The target is the Cyclic-phosphate processing Receiver domain-containing protein.

Target sequence: MINVYLDDIRPCPRGFVAARSAEECLLLLTECEVDILSLDYELGFGQPNGLAVVHGLIAANKYPKRIFVHSSSMLGRANMVRDLRAANPAGVEVHDGPMPPSVLREAAEERRDA

Starting antibody Fv: VH: QVQLQESGPGLVKPSETLSLTCTVSGFSDSTIKYHWVRQAPGKGLEWLGVINILGRSYYNTPFTSRLTISVDTSKNQFSLKLSSVTAADTAVYYCARRDDSAFAHWGQGTLVTVSS VL: EIVLTQSPDFQSVTPKEKVTITCRASQSIYVELHWYQQKPDQSPKLLIKHTSILESGIPSRFSGSGSGTDFTLTINSLEAEDAATYYCQQGFMAPRTFGQGTKLEIK

Backbone model:
């Protein structure tokens, strides 16, 4: 499993694969099994915003185990969370906000032998 | 309070370069985007392009060969240069800031006339 | 690119009537549609963002609805100060695009 961090600018956290566009993010979600997905709303130029990823997940009916929306864009974040919760995917955590330190630490340590 | 103000010459000769500056009350973090939009007299709104404070920009297709948008964070300014102007470039030029994909903050606009 | 088509282009309206303006997108933009009001010699003013969310300070007689490709701006009980040109704008992707505008006049 991998962890994916969608942001056009911010540094990617340790233990994550960076996606810099909605298209890159959806490709990773299609090709890989994803545990943690952290989404921004405002993305790079010439690209759809993060709502495109949310609707791509819903259309494919294939979800990561845990979704965080780390955007500071208040209405963009609210719309993304609303649409994910309305889809109500079984066994999927949807969090209205950035990853807490415990989750960041967990992801960074997943590279270690158990 | 976000404030934007356009400045630059109101008259430009055909074939020359139109040059405008937008002064912003202060740049936000690098995720905020800054835009140029124009409106020919009696016409609708036309989006020209966008830039962020890292200098990454994107231009509307008809303008890709003539348009340059740049940013100077030390002066709280971003600017527009449109080369090879004609009478069709006569318009009110607005700068705007995008919040949550919407243009919530606009400058007052500045009329640029291309005299033939 | 995403083309936005407004209807009507022009409407003459009696005060206190209900006004409906439509915006149709050439492809789905989900809820990423915004509405602006522009009075003569003024900058555009954001009225409604994300289809239905009123910007702070906008009167409650304004409302928005729709999703996907079909969107509506409604003015309940039109007031004289609402005489203006109205634009829709999609925020889904660059290039950002506007509808051609709808001019409202008071009879």
């Amino acid at each position: 499993m991998i962890n994916v961090y969608l942001d056009d600018i911010r540094p990617c956290p340790r233990g994550f694969v960076a996606a810099r566009s909605a298209e890159e993010c959806l490709l990773l979600l299609t090709e890989c099994e994803v545990d943690i997905l952290s989404l921004d709303y405002e993305l790079g130029f010439g690209q759809p915003n993060g709502l495109a990823v949310v609707h791509g997940l819903i259309a494919a009916n294939k979800y990561p185990k845990r979704i965080f929306v780390h955007s500071s864009s208040m209405l963009g974040r609210a719309n993304m969370v609303r649409d994910l919760r309305a889809a109500n995917p079984a066994g999927v955590e949807v969090h209205d906000g950035p990853m807490p330190p415990s989750v960041l630490r967990e992801a960074a340590e997943e590279r270690r032998d158990a | 309070q976000v404030q934007l103000q356009e400045s630059g010459p109101g008259l430009v000769k055909p074939s020359e370069t139109l040059s405008l500056t937008c002064t912003v009350s202060g740049f936000s973090d690098s995720t905020i985007k800054y835009h140029w939009v124009r409106q020919a007299p009696g016409k609708g709104l036309e989006w020209l392009g966008v830039i962020n404070i890292l200098g990454r920009s994107y231009y509307n297709t008809p303008f890709t060969s003539r348009l340059t948008i740049s940013v100077d964070t030390s002066k709280n300014q971003f600017s527009l240069k449109l080369s090879s102007v004609t009478a069709a470039d006569t318009a009110v030029y607005y700068c705007a800031r995008r919040d949550d994909s919407a243009f919530a903050h606009w400058g007052q606009g500045t009329l640029v006339t291309v005299s033939s | 690119e995403i083309v936005l088509t407004q209807s009507p282009d022009f409407q003459s309206v009696t005060p206190k009537e209900k006004v409906t303006i439509t915006c149709r997108a050439s492809q789905s933009i989900y809820v990423e549609l915004h509405w602006y009001q522009q009075k003569p010699d003024q900058s555009p003013k954001l009225l409604i963002k994300h289809t239905s969310i009123l910007e702070s300070g906008i009167p409650s007689r304004f409302s928005g609805s729709g999703s996907g490709t079909d969107f509506t701006l409604t003015i309940n009980s039109l007031e004289a100060e609402d005489a203006a040109t109205y634009y829709c704008q999609q925020g889904f992707m660059a290039p950002r695009t506007f509808g051609q505008g709808t001019k409202l006049e008071i009879k």

All structures and binding effects described here are computed predictions, not measurements.

Round 1 is heavy K33→R, in CDR-H1 (numbering is sequential along each chain). The lysine forms a salt bridge with target D8 and rests against target F45. Predicted engagement of the target intensifies, and the variant becomes the parent, the design on which further mutations are made. The arginine keeps the salt bridge but gives up the F45 contact. Its broad guanidinium group may pair better with the aspartate, though the contacts alone do not explain the gain.

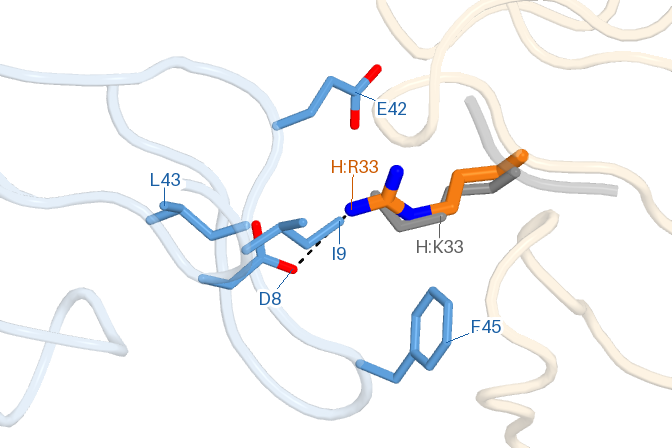
Heavy K33→R, with the old side chain in gray, the new one in orange and target D8, I9, E42, L43 and F45 in blue. Here and below, any dashes link polar atoms that lie close in one sampled model; the text follows the consensus of the predictions, so the two can differ.

Round 2 is heavy S101→Y, in CDR-H3. The serine lies against target Y41 and hydrogen-bonds to it, while its backbone bonds to target E42. With this mutation, the binder is predicted to hold the target far less firmly, so the parent stays. The variant cannot be placed reliably on the target. A phenol ring probably does not fit the space that serine's small hydroxyl occupies.

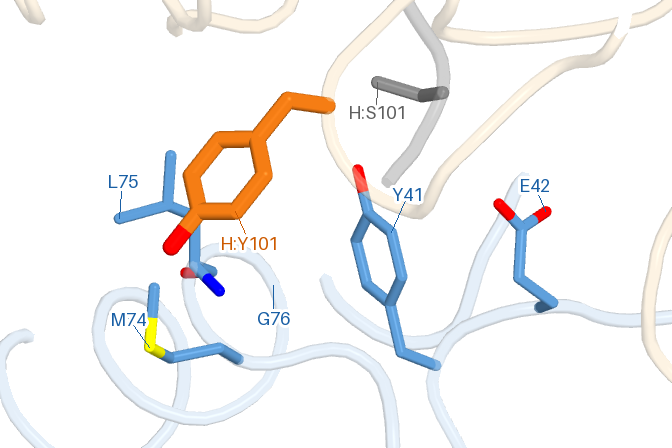
Heavy S101→Y laid onto the parent's pose, with target Y41, E42, M74, L75 and G76.

Round 3 is light A94→S, in CDR-L3, where the alanine only grazes target G46. If the binder is edited this way, it is expected to bind more strongly, and the mutation is carried forward. The serine merely brushes target F45, G46 and Q47, but nearby light R96 gains a salt bridge with target E42. The benefit may therefore be indirect, through a small adjustment of the loop.

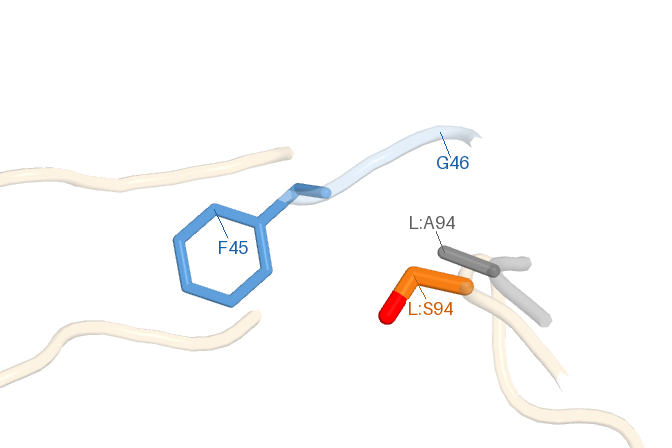
Light A94→S beside target F45 and G46.

Round 4 is heavy Y58→G, in CDR-H2. The tyrosine lies against target F45 and G46. Bearing this substitution, the binder is predicted to bind more strongly, and it becomes the parent. Glycine hardly reaches F45, but framework residue heavy W47 and light P95 now pack against it, and light H50 meets target Y41. Removing the side chain seems to let the target's phenyl ring settle between the heavy and light chains.

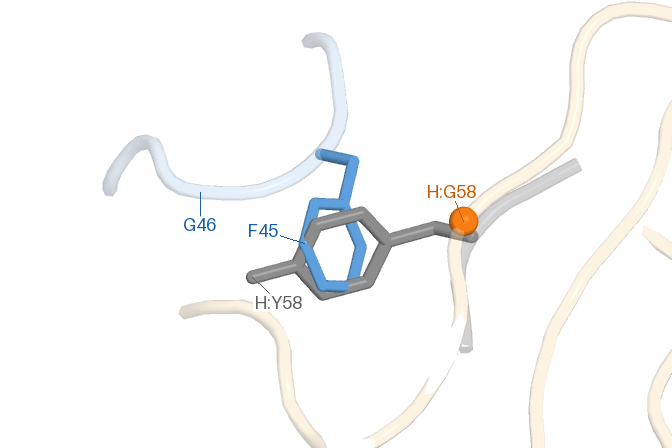
Heavy Y58→G with target F45 and G46.

Round 5 is heavy S30→T/light F92→L. The CDR-H1 serine skims target I9. The CDR-L3 phenylalanine contacts target P48 and A52, and its backbone hydrogen-bonds to that of target N49. The modelled interaction benefits, and both mutations enter the parent. The threonine is as peripheral as the serine, while the leucine keeps P48 and N49 but leaves A52. Light Y30 takes up A52 and light M93 reaches target G46, although light H50 loses a hydrogen bond to target N79. The smaller leucine may let its neighbours move closer, but this round alone cannot divide the credit.

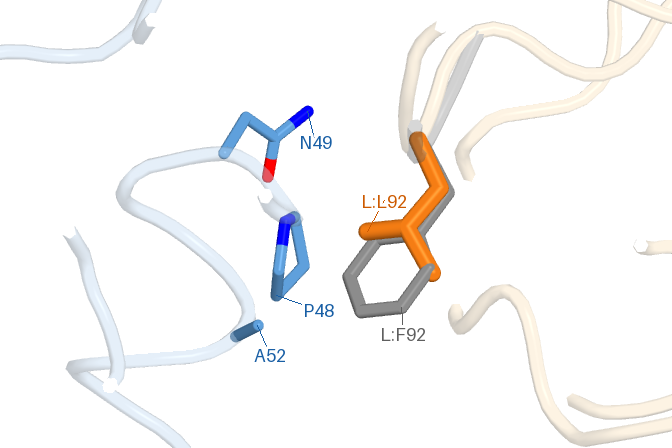
Light F92→L with target P48, N49 and A52.

Round 6 is heavy R98→D/heavy S101→T, both in CDR-H3. The arginine makes a salt bridge with target E42, and the serine hydrogen-bonds to target Y41 and, through its backbone, to E42. The computed verdict is greatly reduced binding, and neither mutation is kept. The aspartate puts a negative charge next to E42. The threonine keeps the backbone bond and touches Y41 without hydrogen-bonding to it, and light H50 also comes away from Y41. Charge repulsion is a likely cause, though either mutation could contribute.

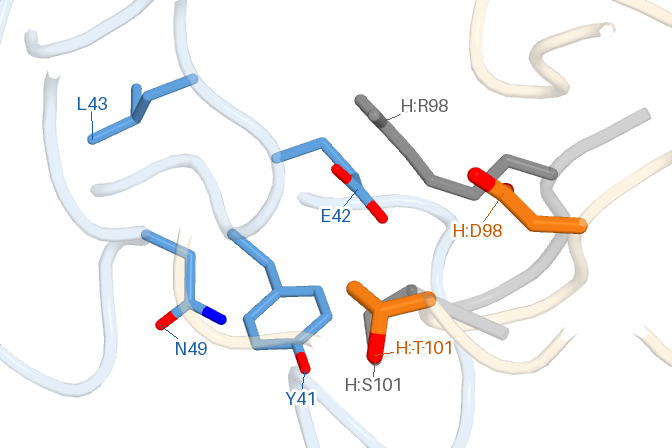
Heavy R98→D/heavy S101→T with target Y41, E42, L43 and N49.

Round 7 is light E32→M, in CDR-L1. The glutamate hydrogen-bonds to target Y41 and N49 and sits against Y41 and L51. Predicted engagement wanes sharply, and the parent is retained. No trustworthy bound arrangement emerges for the variant. Methionine has similar reach but cannot replace a carboxylate's hydrogen bonds, which suggests that this site needs polar pairing as well as filling.

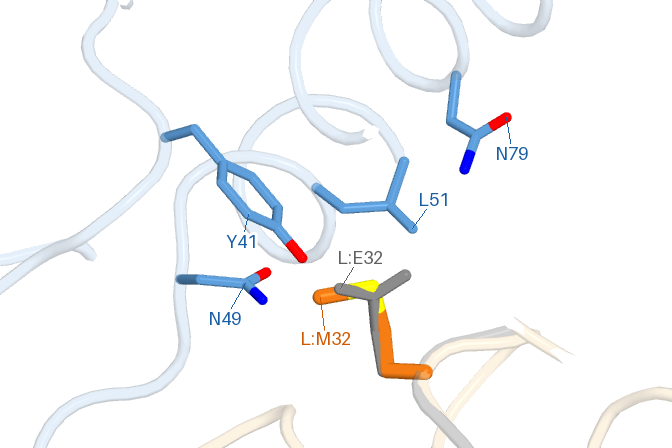
Light E32→M superposed on the parent's pose, with target Y41, N49, L51 and N79.

Round 8 is heavy D100→L, in CDR-H3. The aspartate touches target S73 and L75 and hydrogen-bonds to the backbone of target M74, L75 and G76. With leucine here, the binder is expected to hold the target much less firmly, and the mutation is dropped. The variant's position on the target is uncertain. The aspartate appears to cap the start of a helix, where exposed backbone amides favor a negatively charged acceptor. Leucine has a similar branched shape but would leave those amides unpaired.

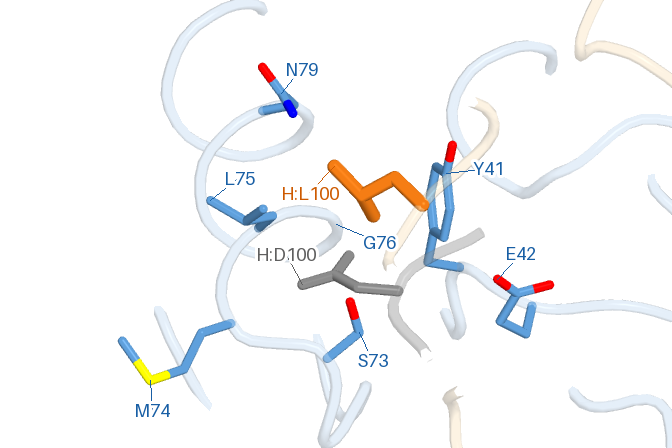
Heavy D100→L among target residues including S73, M74, L75 and G76.

Round 9 is heavy T31→I, in CDR-H1. The threonine makes only glancing contact with target I9, R10 and S72. If the binder takes this mutation, it is predicted to bind about as strongly, so the parent stands. Isoleucine does pack against I9 and R10. That patch may be too exposed for extra hydrophobic contact to matter much.

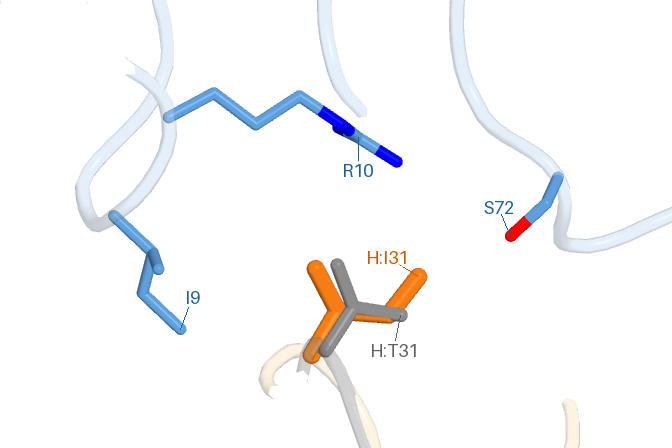
Heavy T31→I near target I9, R10 and S72.

Round 10 is heavy G58→F/light Y30→F. The glycine scarcely meets target F45, and the CDR-L1 tyrosine lies along a target helix at L51, A52 and H55. Bearing both substitutions, the binder is modelled as binding less strongly, and the pair is set aside. Light F30 keeps the helix contacts. Heavy F58 contacts target F45 and G46, but heavy W47 and light P95 lose F45, and light R96 loses its salt bridge with target E42. A ring at heavy 58 plausibly obstructs F45, as the original tyrosine seems to, though a cost from removing the hydroxyl of light Y30 cannot be excluded.

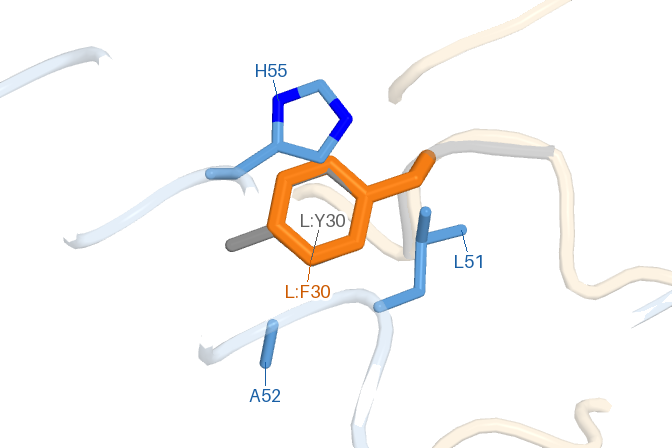
Light Y30→F with target L51, A52 and H55.

Round 11 is heavy R98→K, at the arginine that pairs with target E42. The predicted interaction suffers badly, and arginine stays. Lysine still forms the salt bridge, but heavy S101 loses its hold on target Y41, and heavy D100 its bond to the backbone of target G76. New links from heavy R33 to target E42, heavy D100 to target S73 and light H50 to target N79 do not compensate. Positive charge is apparently not enough, and arginine's length and shape may help position the rest of CDR-H3.

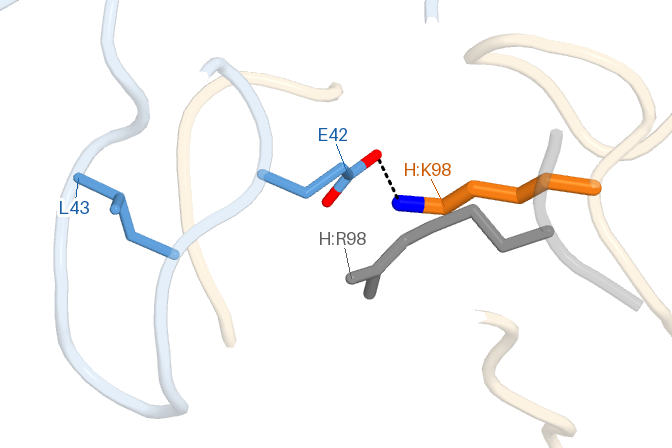
Heavy R98→K beside target E42 and L43.

Round 12 is heavy R98→E/light Y30→R. In the parent, the arginine bridges to target E42 and the tyrosine covers target L51, A52 and H55. The verdict is a large drop in predicted binding, and the parent is unchanged. The modelled complex is too uncertain to give contacts. Glutamate would be expected to repel E42, and arginine may suit the largely nonpolar helix patch poorly, but the effects cannot be separated.

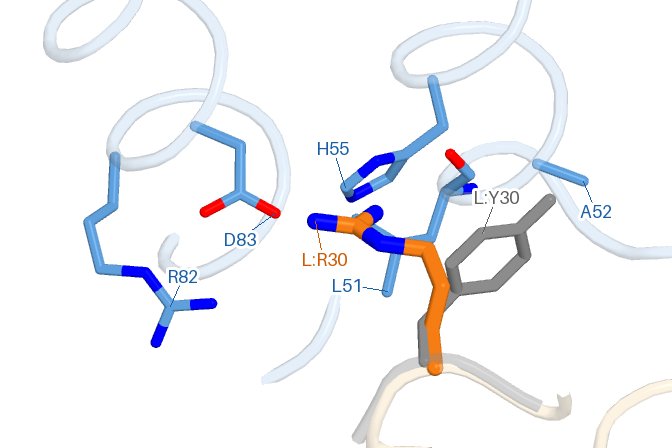
Light Y30→R laid onto the parent's pose, with target L51, A52, H55, R82 and D83.

Round 13 is heavy Y59→F, in CDR-H2, where the tyrosine just brushes target F45. Computed engagement persists essentially unchanged, and the mutation is not adopted. Phenylalanine makes the same marginal contact, so the hydroxyl seems to contribute little at the interface.

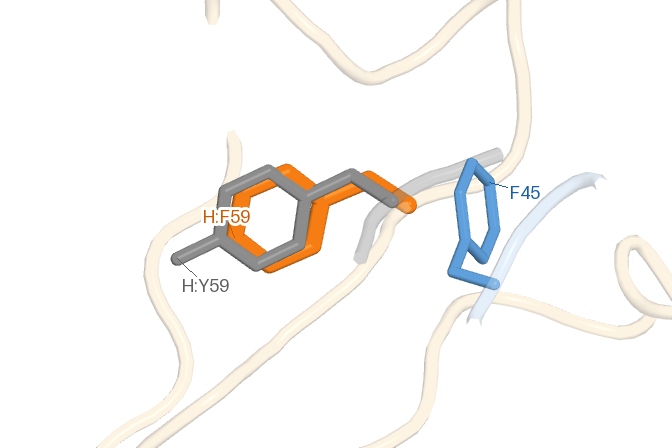
Heavy Y59→F with target F45.

Round 14 is light M93→Y, in CDR-L3. The methionine runs along target G46, Q47 and P48. With tyrosine in its place, the binder is predicted to hold the target far less firmly, so methionine remains. The ring contacts only P48. Light S94 loses a backbone hydrogen bond with target G46, light P95 leaves target F45, and light R96 parts from target E42, while light H50 regains its bond to target N79. A rigid ring probably cannot follow the target loop as flexible methionine does, and so displaces the adjoining part of CDR-L3.

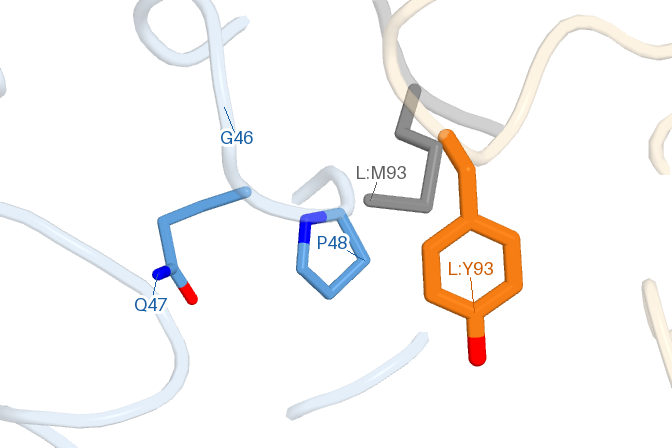
Light M93→Y with target G46, Q47 and P48.

Round 15 is light L92→F, which restores the starting residue while heavy T30 stays. The leucine contacts target P48 and shares a backbone hydrogen bond with target N49. If this reversion is made, the binder is expected to bind less strongly, so leucine is kept. Phenylalanine retains those contacts and takes target A52 back from light Y30, and light M93 and S94 lose their links to target G46. Added heavy-chain contacts with target R10 and E42 do not offset this. The comparison supports a contribution from leucine in round 5, probably through reduced crowding.

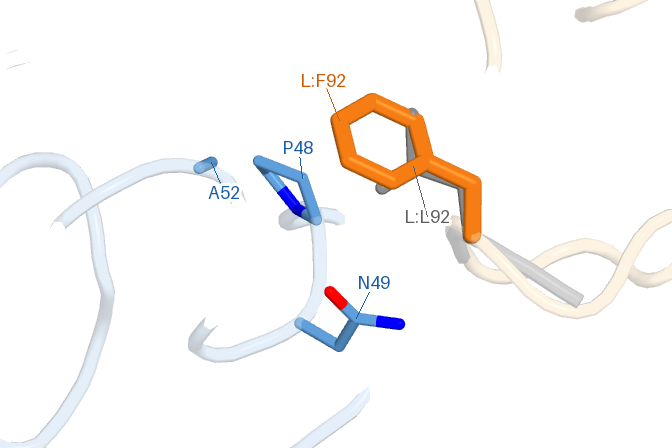
Light L92→F beside target P48, N49 and A52.

Round 16 is light G91→L, in CDR-L3. The glycine's backbone hydrogen-bonds to target N49. Bearing this substitution, the binder is computed to bind much less strongly, and the parent stays. There is no dependable pose to inspect. Leucine may crowd the binder's own loops or disfavor a backbone shape that glycine permits.

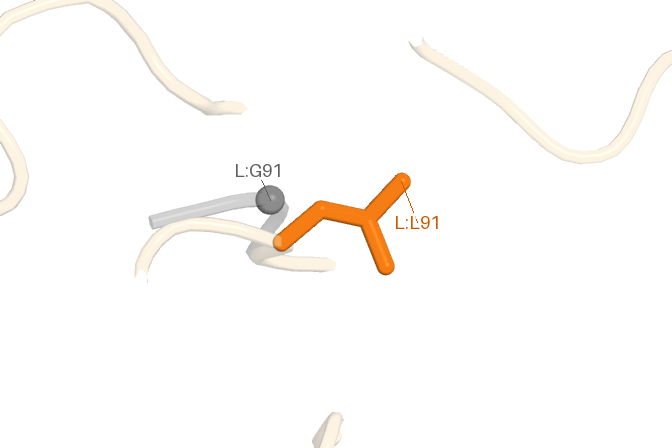
Light G91→L, with no target residue near enough to be drawn.

Round 17 is heavy G58→D, at the glycine that lies just within reach of target F45. The modelled interaction suffers, and glycine is retained. The aspartate and heavy V50 now contact F45, but heavy W47 no longer does. Light H50 also loses target Y41, and light I53 loses target L75. A carboxylate is a poor partner for a phenyl ring, and since W47 also misses F45 with tyrosine or phenylalanine here, the position seems to need open space.

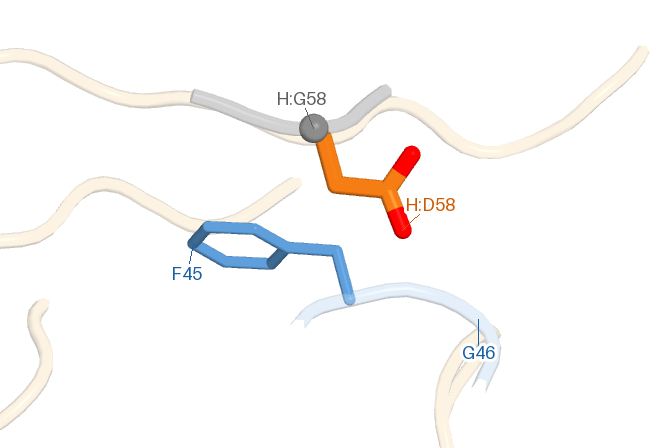
Heavy G58→D with target F45 and G46.

The best design overall is the parent from round 5, which is predicted to bind far better than the start. It carries heavy S30→T/K33→R/Y58→G and light F92→L/A94→S.

Final Fv: VH: QVQLQESGPGLVKPSETLSLTCTVSGFSDTTIRYHWVRQAPGKGLEWLGVINILGRSGYNTPFTSRLTISVDTSKNQFSLKLSSVTAADTAVYYCARRDDSAFAHWGQGTLVTVSS VL: EIVLTQSPDFQSVTPKEKVTITCRASQSIYVELHWYQQKPDQSPKLLIKHTSILESGIPSRFSGSGSGTDFTLTINSLEAEDAATYYCQQGLMSPRTFGQGTKLEIK

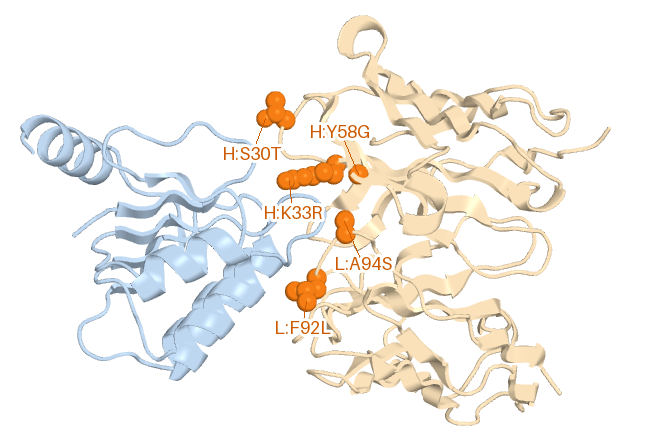
The whole final complex, with the target in pale blue, the binder in pale orange and the side chains that differ from the start as orange spheres.

For this target, the predictions favor closely matched polar contacts. Acidic target D8 and E42 are met by arginines at heavy 33, heavy 98 and light 96, and lysine does less well at both heavy positions, especially 98. Aspartate at heavy 100 suits the backbone of target M74 to G76. Small, polar heavy S101 and the carboxylate of light E32 hydrogen-bond to target Y41, with light E32 also reaching target N49. Around these, light Y30 covers the helix at target L51, A52 and H55, and light K49, H50 and I53 surround target L75.

Along the target loop from F45 to N49, the predictions favor leaving room. Glycine at heavy 58 appears to give F45 access to heavy W47 and light P95. CDR-L3 does best, among the residues tried, with glycine at light 91, leucine at 92, flexible methionine at 93 and serine at 94. The mutations tried at heavy 31 and 59 make little difference, and heavy T30 has no separately established benefit. The changes to avoid are added bulk at heavy 58, heavy 101 or light 91 to 93, hydrophobic replacements for heavy D100 or light E32, and loss of the arginine at heavy 98.